# Reading a minibinder interface, mutation by mutation

The target was a gamma-glutamylcyclotransferase family protein from Spirurina, possibly a single domain of it, and the starting design was a three-helix minibinder of 65 residues. All structures and binding outcomes here were predicted by computer, not measured.

Target sequence: MTNNTKVKMARMALVFVYGTLKRGEPNASIMADLITGMHRFVGTGKTINTYPLIIASEYNIPFCLDKPGIGNRINGELYEIDEQKLEVLDEFEGHPTFYRRQSQEVEMDHNGTIVTAWIYMLPRWTPSLLQGSSDYLETYNSNGPHNRPYIKRLESTIH

Starting binder: DEEDESDEEEMREMMELLQQLLALLENGEMSLDEVEDEVVEAAFNIPDGARREFFKAFRELLRRR

The binder met the target mainly through its second and third helices. On helix 2, Glu36 and Asp37 formed salt bridges with the target's Arg124, while Val40, Ala43 and Phe44 lay against the target's Phe98. Helix 3 ran along target residues Glu91 to Phe98, with its Asp48 reaching the target's Tyr150.

Each variant was made by mutating the template, the best binder so far, and was compared with it.

## 1. Serine 6 to leucine, aspartate 7 to glutamate

Both helix 1 residues only grazed the target's Arg153. Together, the mutations were predicted to strengthen binding, and the variant became the template.

Glu7 formed a salt bridge with Arg153, while Leu6 found no steady partner. Glutamate's extra carbon may have brought its charge within reach, although neither mutation was tested alone.

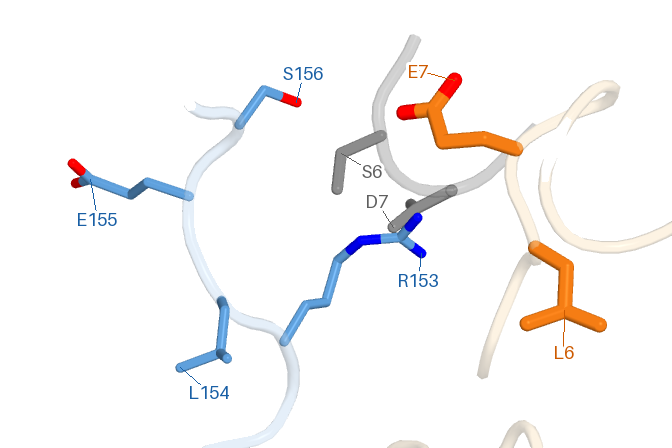
Serine 6 to leucine and aspartate 7 to glutamate near the target's Arg153 to Ser156, with old side chains gray, new ones orange and target residues blue. Dashes in these pictures mark polar contacts in a single prediction; the text goes by what most predictions agree on, which may be fewer bonds.

## 2. Aspartate 48 to tyrosine

At the start of helix 3, Asp48 hydrogen-bonded to the target's Asn27 and Tyr150 and touched its Ile61. The modelled interface deteriorated, and the template stayed.

Tyr48 lay against the target's Ile30 and Phe92, without those hydrogen bonds. The site probably suited a small polar group better than a bulky ring.

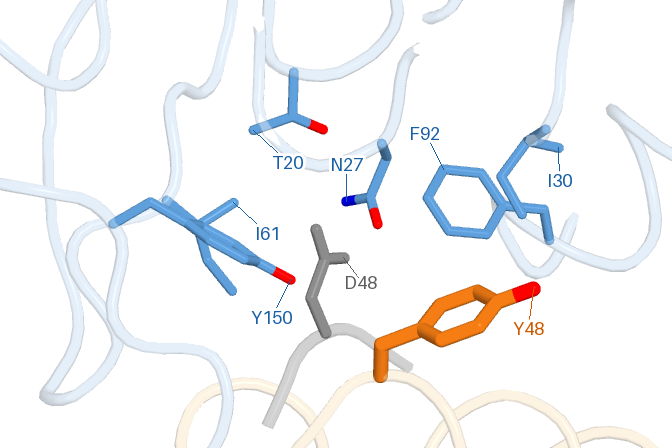
Aspartate 48 to tyrosine among the target's Asn27, Ile30, Ile61, Phe92 and Tyr150.

## 3. Glutamate 5 to leucine

Glu5, in helix 1, brushed the target's Arg153. Predicted binding was essentially unchanged, so the mutation was not kept.

Leu5 made no steady target contact, and there had apparently been little to lose here.

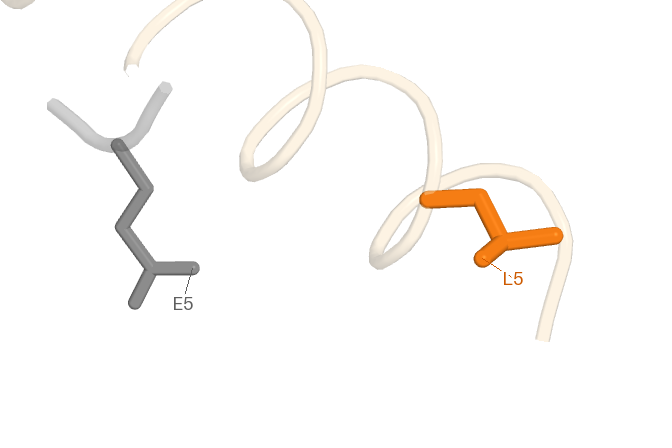
Glutamate 5 to leucine, with the old binder laid onto the new pose and no target residue near enough to draw.

## 4. Phenylalanine 44 to leucine

Phe44, in helix 2, sat in a hydrophobic patch formed by the target's Phe63, Phe98, Leu122, Trp125 and Leu129. The modelled interface improved, and Leu44 entered the template.

Leucine kept Phe98, Leu122 and Trp125 as partners. Elsewhere, the binder's Glu41 reached the target's Thr126, and its Arg51 hydrogen-bonded to the backbone of the target's Phe92. A smaller, still nonpolar side chain may have let the helices settle more comfortably.

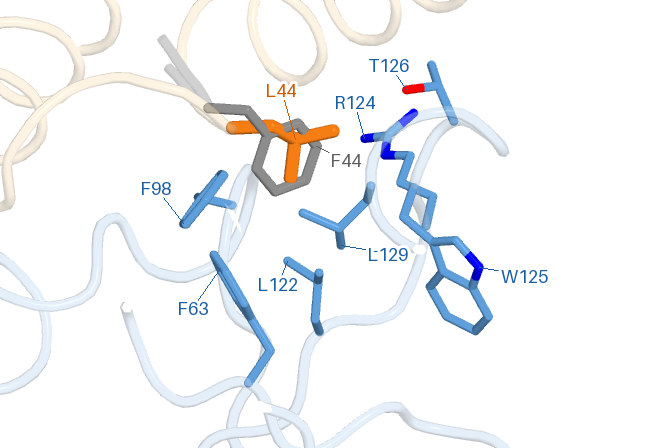
Phenylalanine 44 to leucine beside the target's Phe63, Phe98, Leu122, Trp125 and Leu129.

## 5. Phenylalanine 55 to leucine

From helix 3, Phe55 covered the target's Gly94, Thr97 and Phe98. This mutation was predicted to weaken binding and was dropped.

Leu55 retained only Phe98, although the binder's Phe58 now touched Thr97. Leucine alone was probably too small to cover this stretch of target loop.

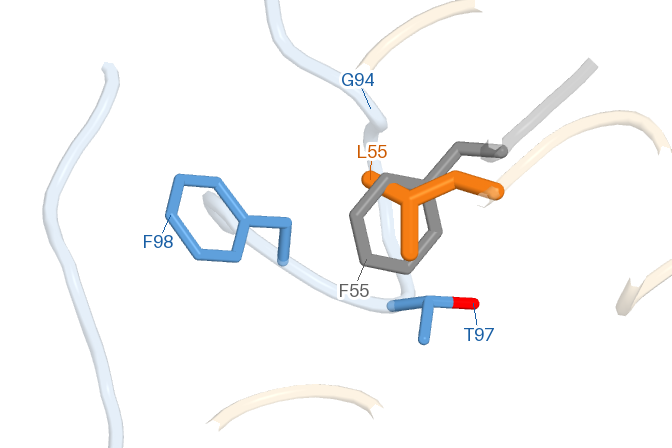
Phenylalanine 55 to leucine against the target's Gly94, Thr97 and Phe98.

## 6. Valine 40 to tyrosine, arginine 51 to leucine

Val40 rested on the target's Thr97, Phe98 and Arg124. Arg51, in helix 3, touched Phe98 and hydrogen-bonded to the backbone of the target's Phe92 and Glu93. The modelled interface deteriorated sharply, and both mutations were discarded.

Tyr40 gained a hydrogen bond to the Thr97 backbone, while Leu51 kept only Phe98. Losing arginine's polar end may have been costly, but crowding by tyrosine could also have contributed.

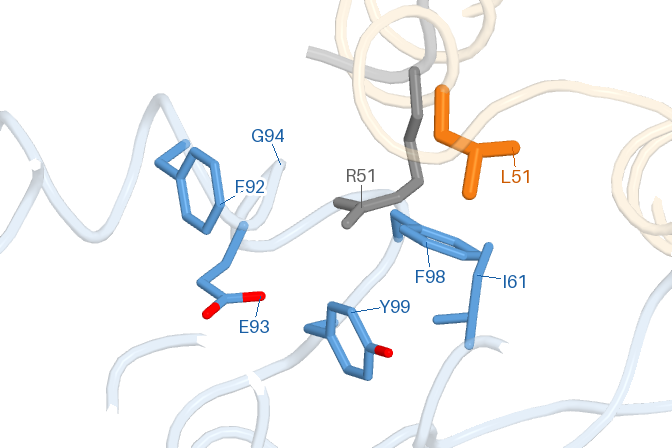
Arginine 51 to leucine near the target's Phe92, Glu93 and Phe98.

## 7. Glutamate 36 to asparagine, asparagine 45 to arginine

In helix 2, Glu36 touched the target's Thr97 and paired with its Arg124, while Asn45 hydrogen-bonded to the target's Glu58. The pair was predicted to weaken binding and was not carried forward.

Asn36 hardly reached its former partners, and Arg45 merely skimmed the target's Tyr59, forming no salt bridge with Glu58. The binder's Leu44 also lost the target's Leu122 and Trp125. Either mutation could have loosened helix 2.

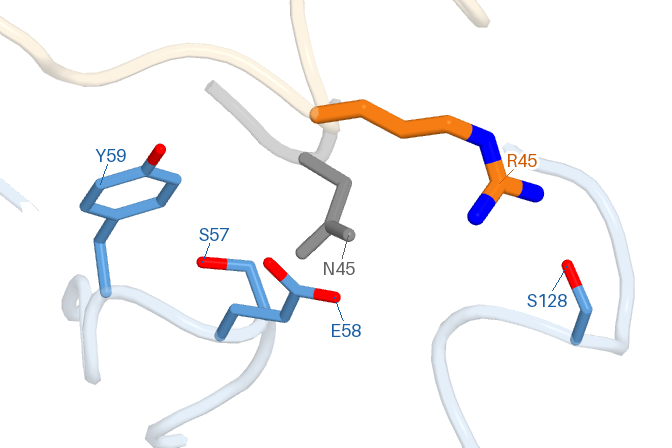
Asparagine 45 to arginine beside the target's Ser57, Glu58 and Tyr59.

## 8. Glutamate 36 to arginine, leucine 44 to lysine

Glu36 held its salt bridge to the target's Arg124, and Leu44 nestled against the target's Phe98, Leu122 and Trp125. The variant was predicted to weaken binding greatly, so the template stood.

The complex was too uncertain for new contacts to be assigned. Plausibly, Arg36 repelled Arg124, Lys44 forced a charge into a hydrophobic patch, or both.

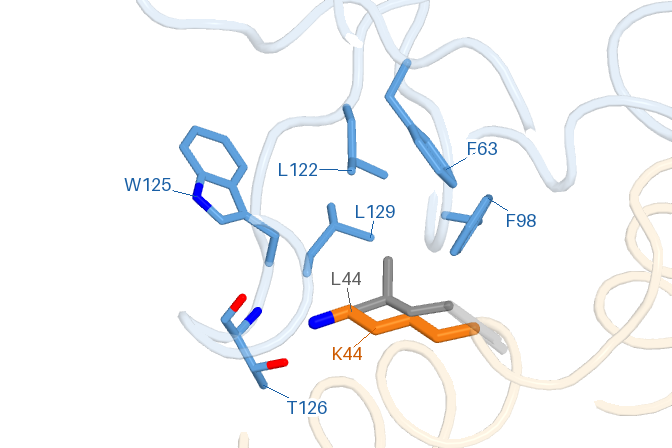
Leucine 44 to lysine, with the variant laid onto the earlier design's pose near the target's Phe98, Leu122 and Trp125.

## 9. Glutamate 3 to alanine, isoleucine 46 to leucine

Glu3, in helix 1, leaned on the target's Arg153. Ile46, in the loop after helix 2, lightly touched the target's Tyr59 and Ile61. The modelled interface improved, and both mutations joined the template.

Ala3 only grazed the target's Arg153, Leu154 and Ser156, and Leu46 stayed as peripheral as isoleucine had been. The contacts did not explain the gain.

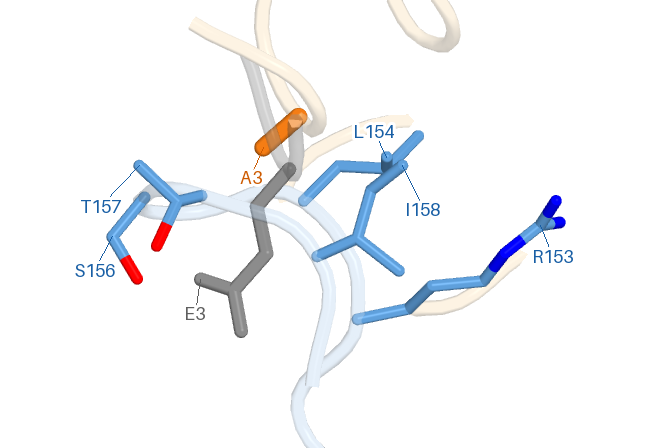
Glutamate 3 to alanine near the target's Arg153, Leu154 and Ser156.

## 10. Lysine 56 to histidine

Lys56, in helix 3, lay against the target's Glu91. The modelled interface held level, and lysine was retained.

His56 scarcely reached Glu91, suggesting that this contact contributed little.

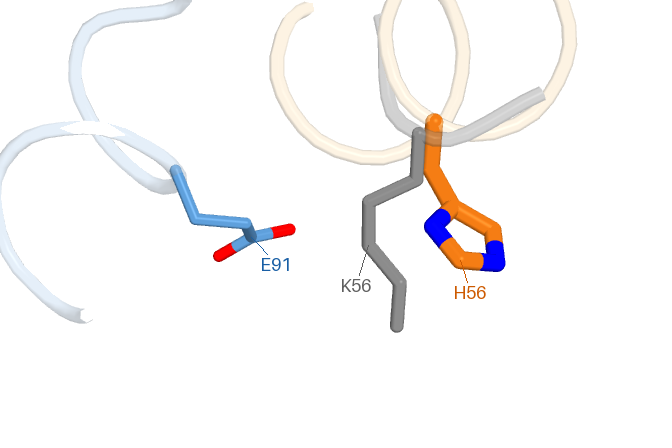
Lysine 56 to histidine beside the target's Glu91.

## 11. Arginine 51 to valine

Arg51 now formed a salt bridge with the target's Glu93, hydrogen-bonded to its Phe92 backbone and touched its Phe98. Valine was predicted to weaken binding and was set aside.

Like leucine in variant 6, Val51 kept only Phe98. This single mutation suggested that nonpolar contact could not replace arginine's length and charged tip.

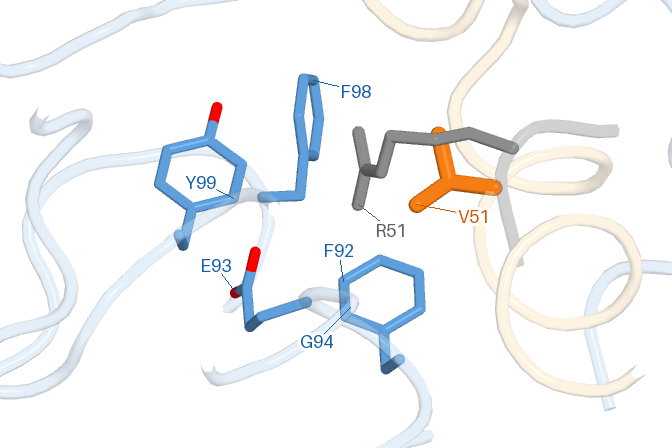
Arginine 51 to valine near the target's Phe92, Glu93 and Phe98.

## 12. Glutamate 10 to tyrosine, aspartate 48 to phenylalanine

Glu10, in helix 1, had no steady target partner. Asp48 touched the target's Phe92 and hydrogen-bonded to its Tyr150. A large deterioration of the modelled interface followed, and neither mutation was kept.

Tyr10 reached the target's Leu154, while Phe48 retained Phe92 but lost Tyr150. Variant 2 made the ring at position 48 the likelier cause, though Tyr10 may have added to the loss.

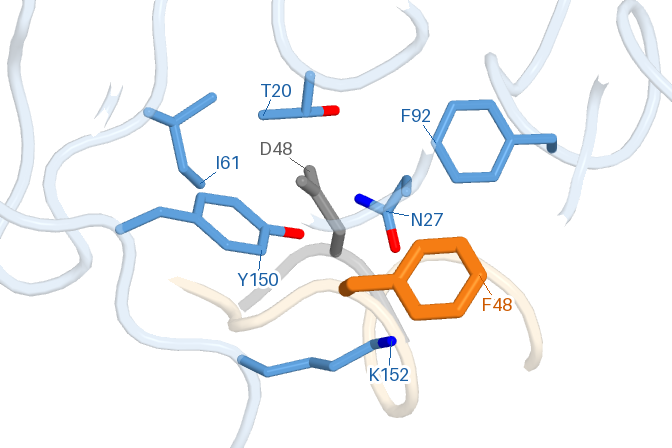
Aspartate 48 to phenylalanine among the target's Asn27, Ile61, Phe92 and Tyr150.

## 13. Aspartate 1 to asparagine, arginine 51 to tryptophan

Asp1, at the binder's N-terminus, made no steady target contact, whereas Arg51 engaged the target's Phe92, Glu93 and Phe98. These mutations were predicted to weaken binding severely and were discarded.

Asn1 remained unengaged. Trp51 lay against the target's Glu93, Phe98 and Tyr99, while the binder's Arg52 took over the polar links to Phe92 and Glu93. The binder's Asp48 lost Phe92 and its Phe55 lost the target's Gly94, so the bulky ring may have disturbed helix 3.

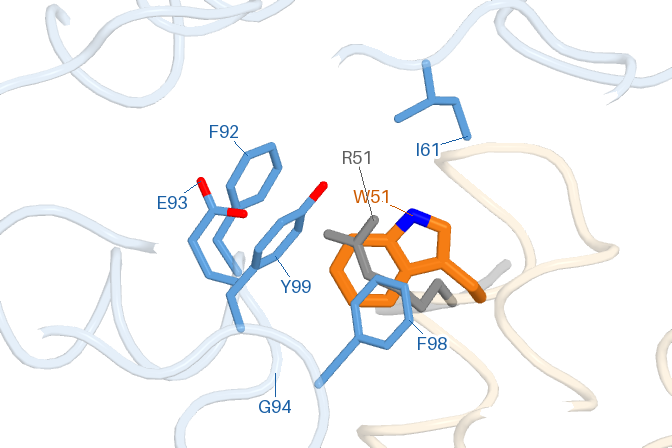
Arginine 51 to tryptophan among the target's Phe92, Glu93, Phe98 and Tyr99.

## 14. Alanine 50 to leucine, arginine 52 to alanine

In helix 3, Ala50 had no steady target contact, while Arg52 touched the target's Phe92 and formed a salt bridge with its Glu91. The combination was predicted to strengthen binding and became the template.

Leu50 stayed clear of the target, Ala52 still touched Phe92, and the binder's Phe58 reached the target's Thr97. The gain came despite losing both that salt bridge and the binder's Arg51 hydrogen bond to Phe92. Better packing within the binder or less crowding was possible, but the contacts offered no clear explanation.

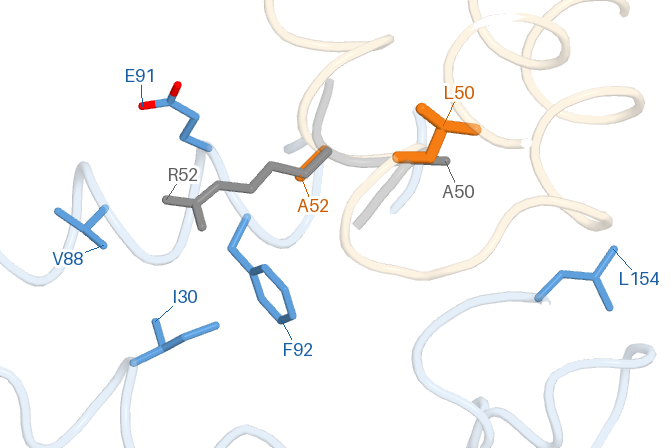
Alanine 50 to leucine and arginine 52 to alanine, with the target's Ile30, Glu91, Phe92 and Leu154.

## 15. Leucine 44 to arginine, aspartate 48 to threonine

Leu44 contacted the target's Phe98, Leu122, Trp125 and Leu129. Asp48 touched the target's Ile61 and Phe92 and hydrogen-bonded to its Tyr150. The modelled interface deteriorated greatly, leaving the template in place.

Arg44 lost Phe98 and Leu122, while Thr48 lost Ile61 but preserved the hydrogen bond. As in variant 8, a charge in the hydrophobic patch was a likely cause, though again it was not isolated.

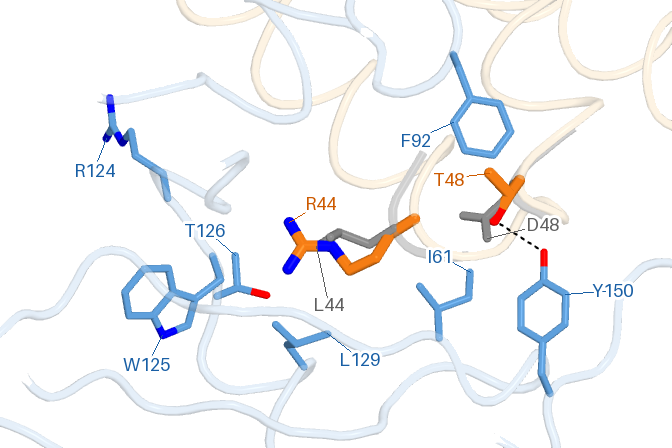
Leucine 44 to arginine and aspartate 48 to threonine, with the target's Phe92, Trp125, Leu129 and Tyr150.

## 16. Glutamate 36 to leucine

Glu36 still touched the target's Thr97 and paired with its Arg124. Changing it alone was predicted to weaken binding, so glutamate stayed.

Leu36 made only glancing contact with either, and the binder's Val40 lost Thr97. Consistent with variants 7 and 8, the position seemed to need a negative charge facing Arg124.

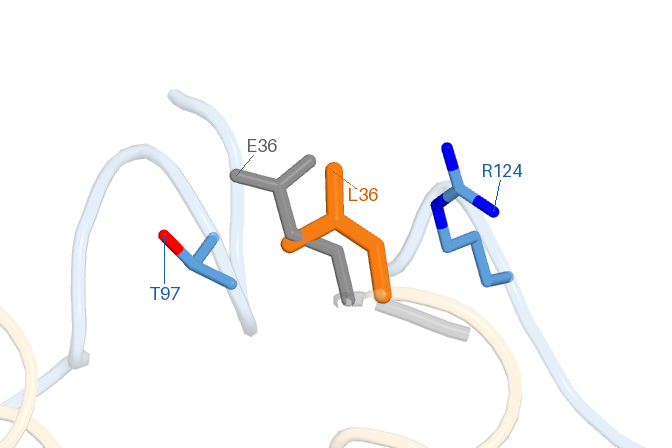
Glutamate 36 to leucine beside the target's Thr97 and Arg124.

## 17. Phenylalanine 55 to leucine, arginine 59 to methionine

Phe55 spanned the target's Gly94, Thr97 and Phe98, while Arg59, further along helix 3, brushed the target's Glu91 and His95. Predicted binding stayed about the same, and the template was retained.

Leu55 touched Gly94 and Phe98, and Met59 also settled against Gly94. Methionine may have restored the coverage that leucine lacked in variant 5, although the template had also changed since then.

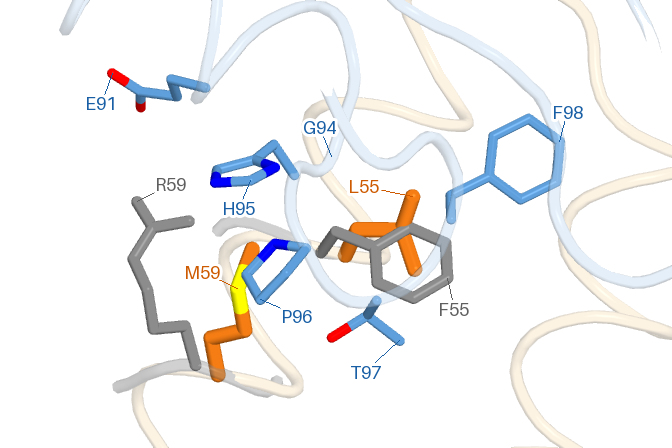
Phenylalanine 55 to leucine and arginine 59 to methionine along the target's Glu91 and Gly94 to Phe98.

## The resulting design

Variant 14 was the best overall, with a confidently modelled interface and far stronger predicted binding than the starting design. It carried Ala3, Leu6, Glu7, Leu44, Leu46, Leu50 and Ala52.

Final binder: DEADELEEEEMREMMELLQQLLALLENGEMSLDEVEDEVVEAALNLPDGLRAEFFKAFRELLRRR

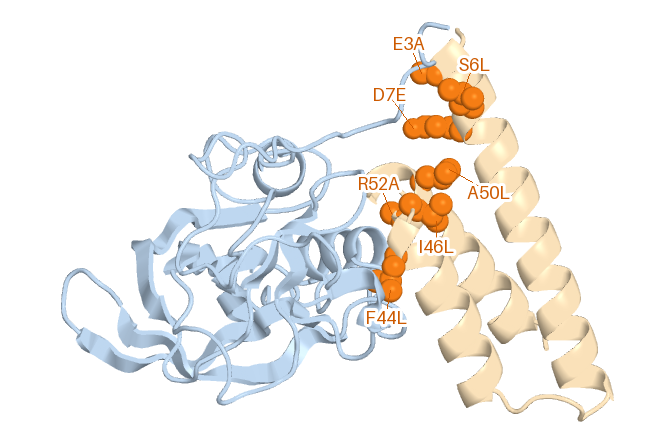
The whole final complex, with the target pale blue, the binder pale orange and side chains that differ from the start as orange spheres.

## What this target wants from a binder

The predictions favored a nonpolar center around the target's Phe98, supplied by the binder's Val40, Ala43, Leu44 and Phe55. At position 44, which also faced the target's Leu122 and Trp125, leucine did better than phenylalanine. Position 55 favored phenylalanine, with leucine tolerated only in the variant that also carried Met59.

Around that center, they favored the binder's Glu36 opposite the target's Arg124, its compact Asp48 beside the target's Tyr150, and its Arg51 between the target's Glu93 and Phe98. Every variant that replaced one of these fared worse, although Arg51's polar contacts varied between models and were absent from the final one. Acidic residues near the binder's N-terminus, including Glu7, paired with the target's Arg153, while binder contacts with the target's Glu91 appeared dispensable.

The predictions argued against removing the acid at binder position 36, placing aromatic rings at 48, or making 51 nonpolar. On the evidence of paired mutations only, they also disfavored a positive charge at 44.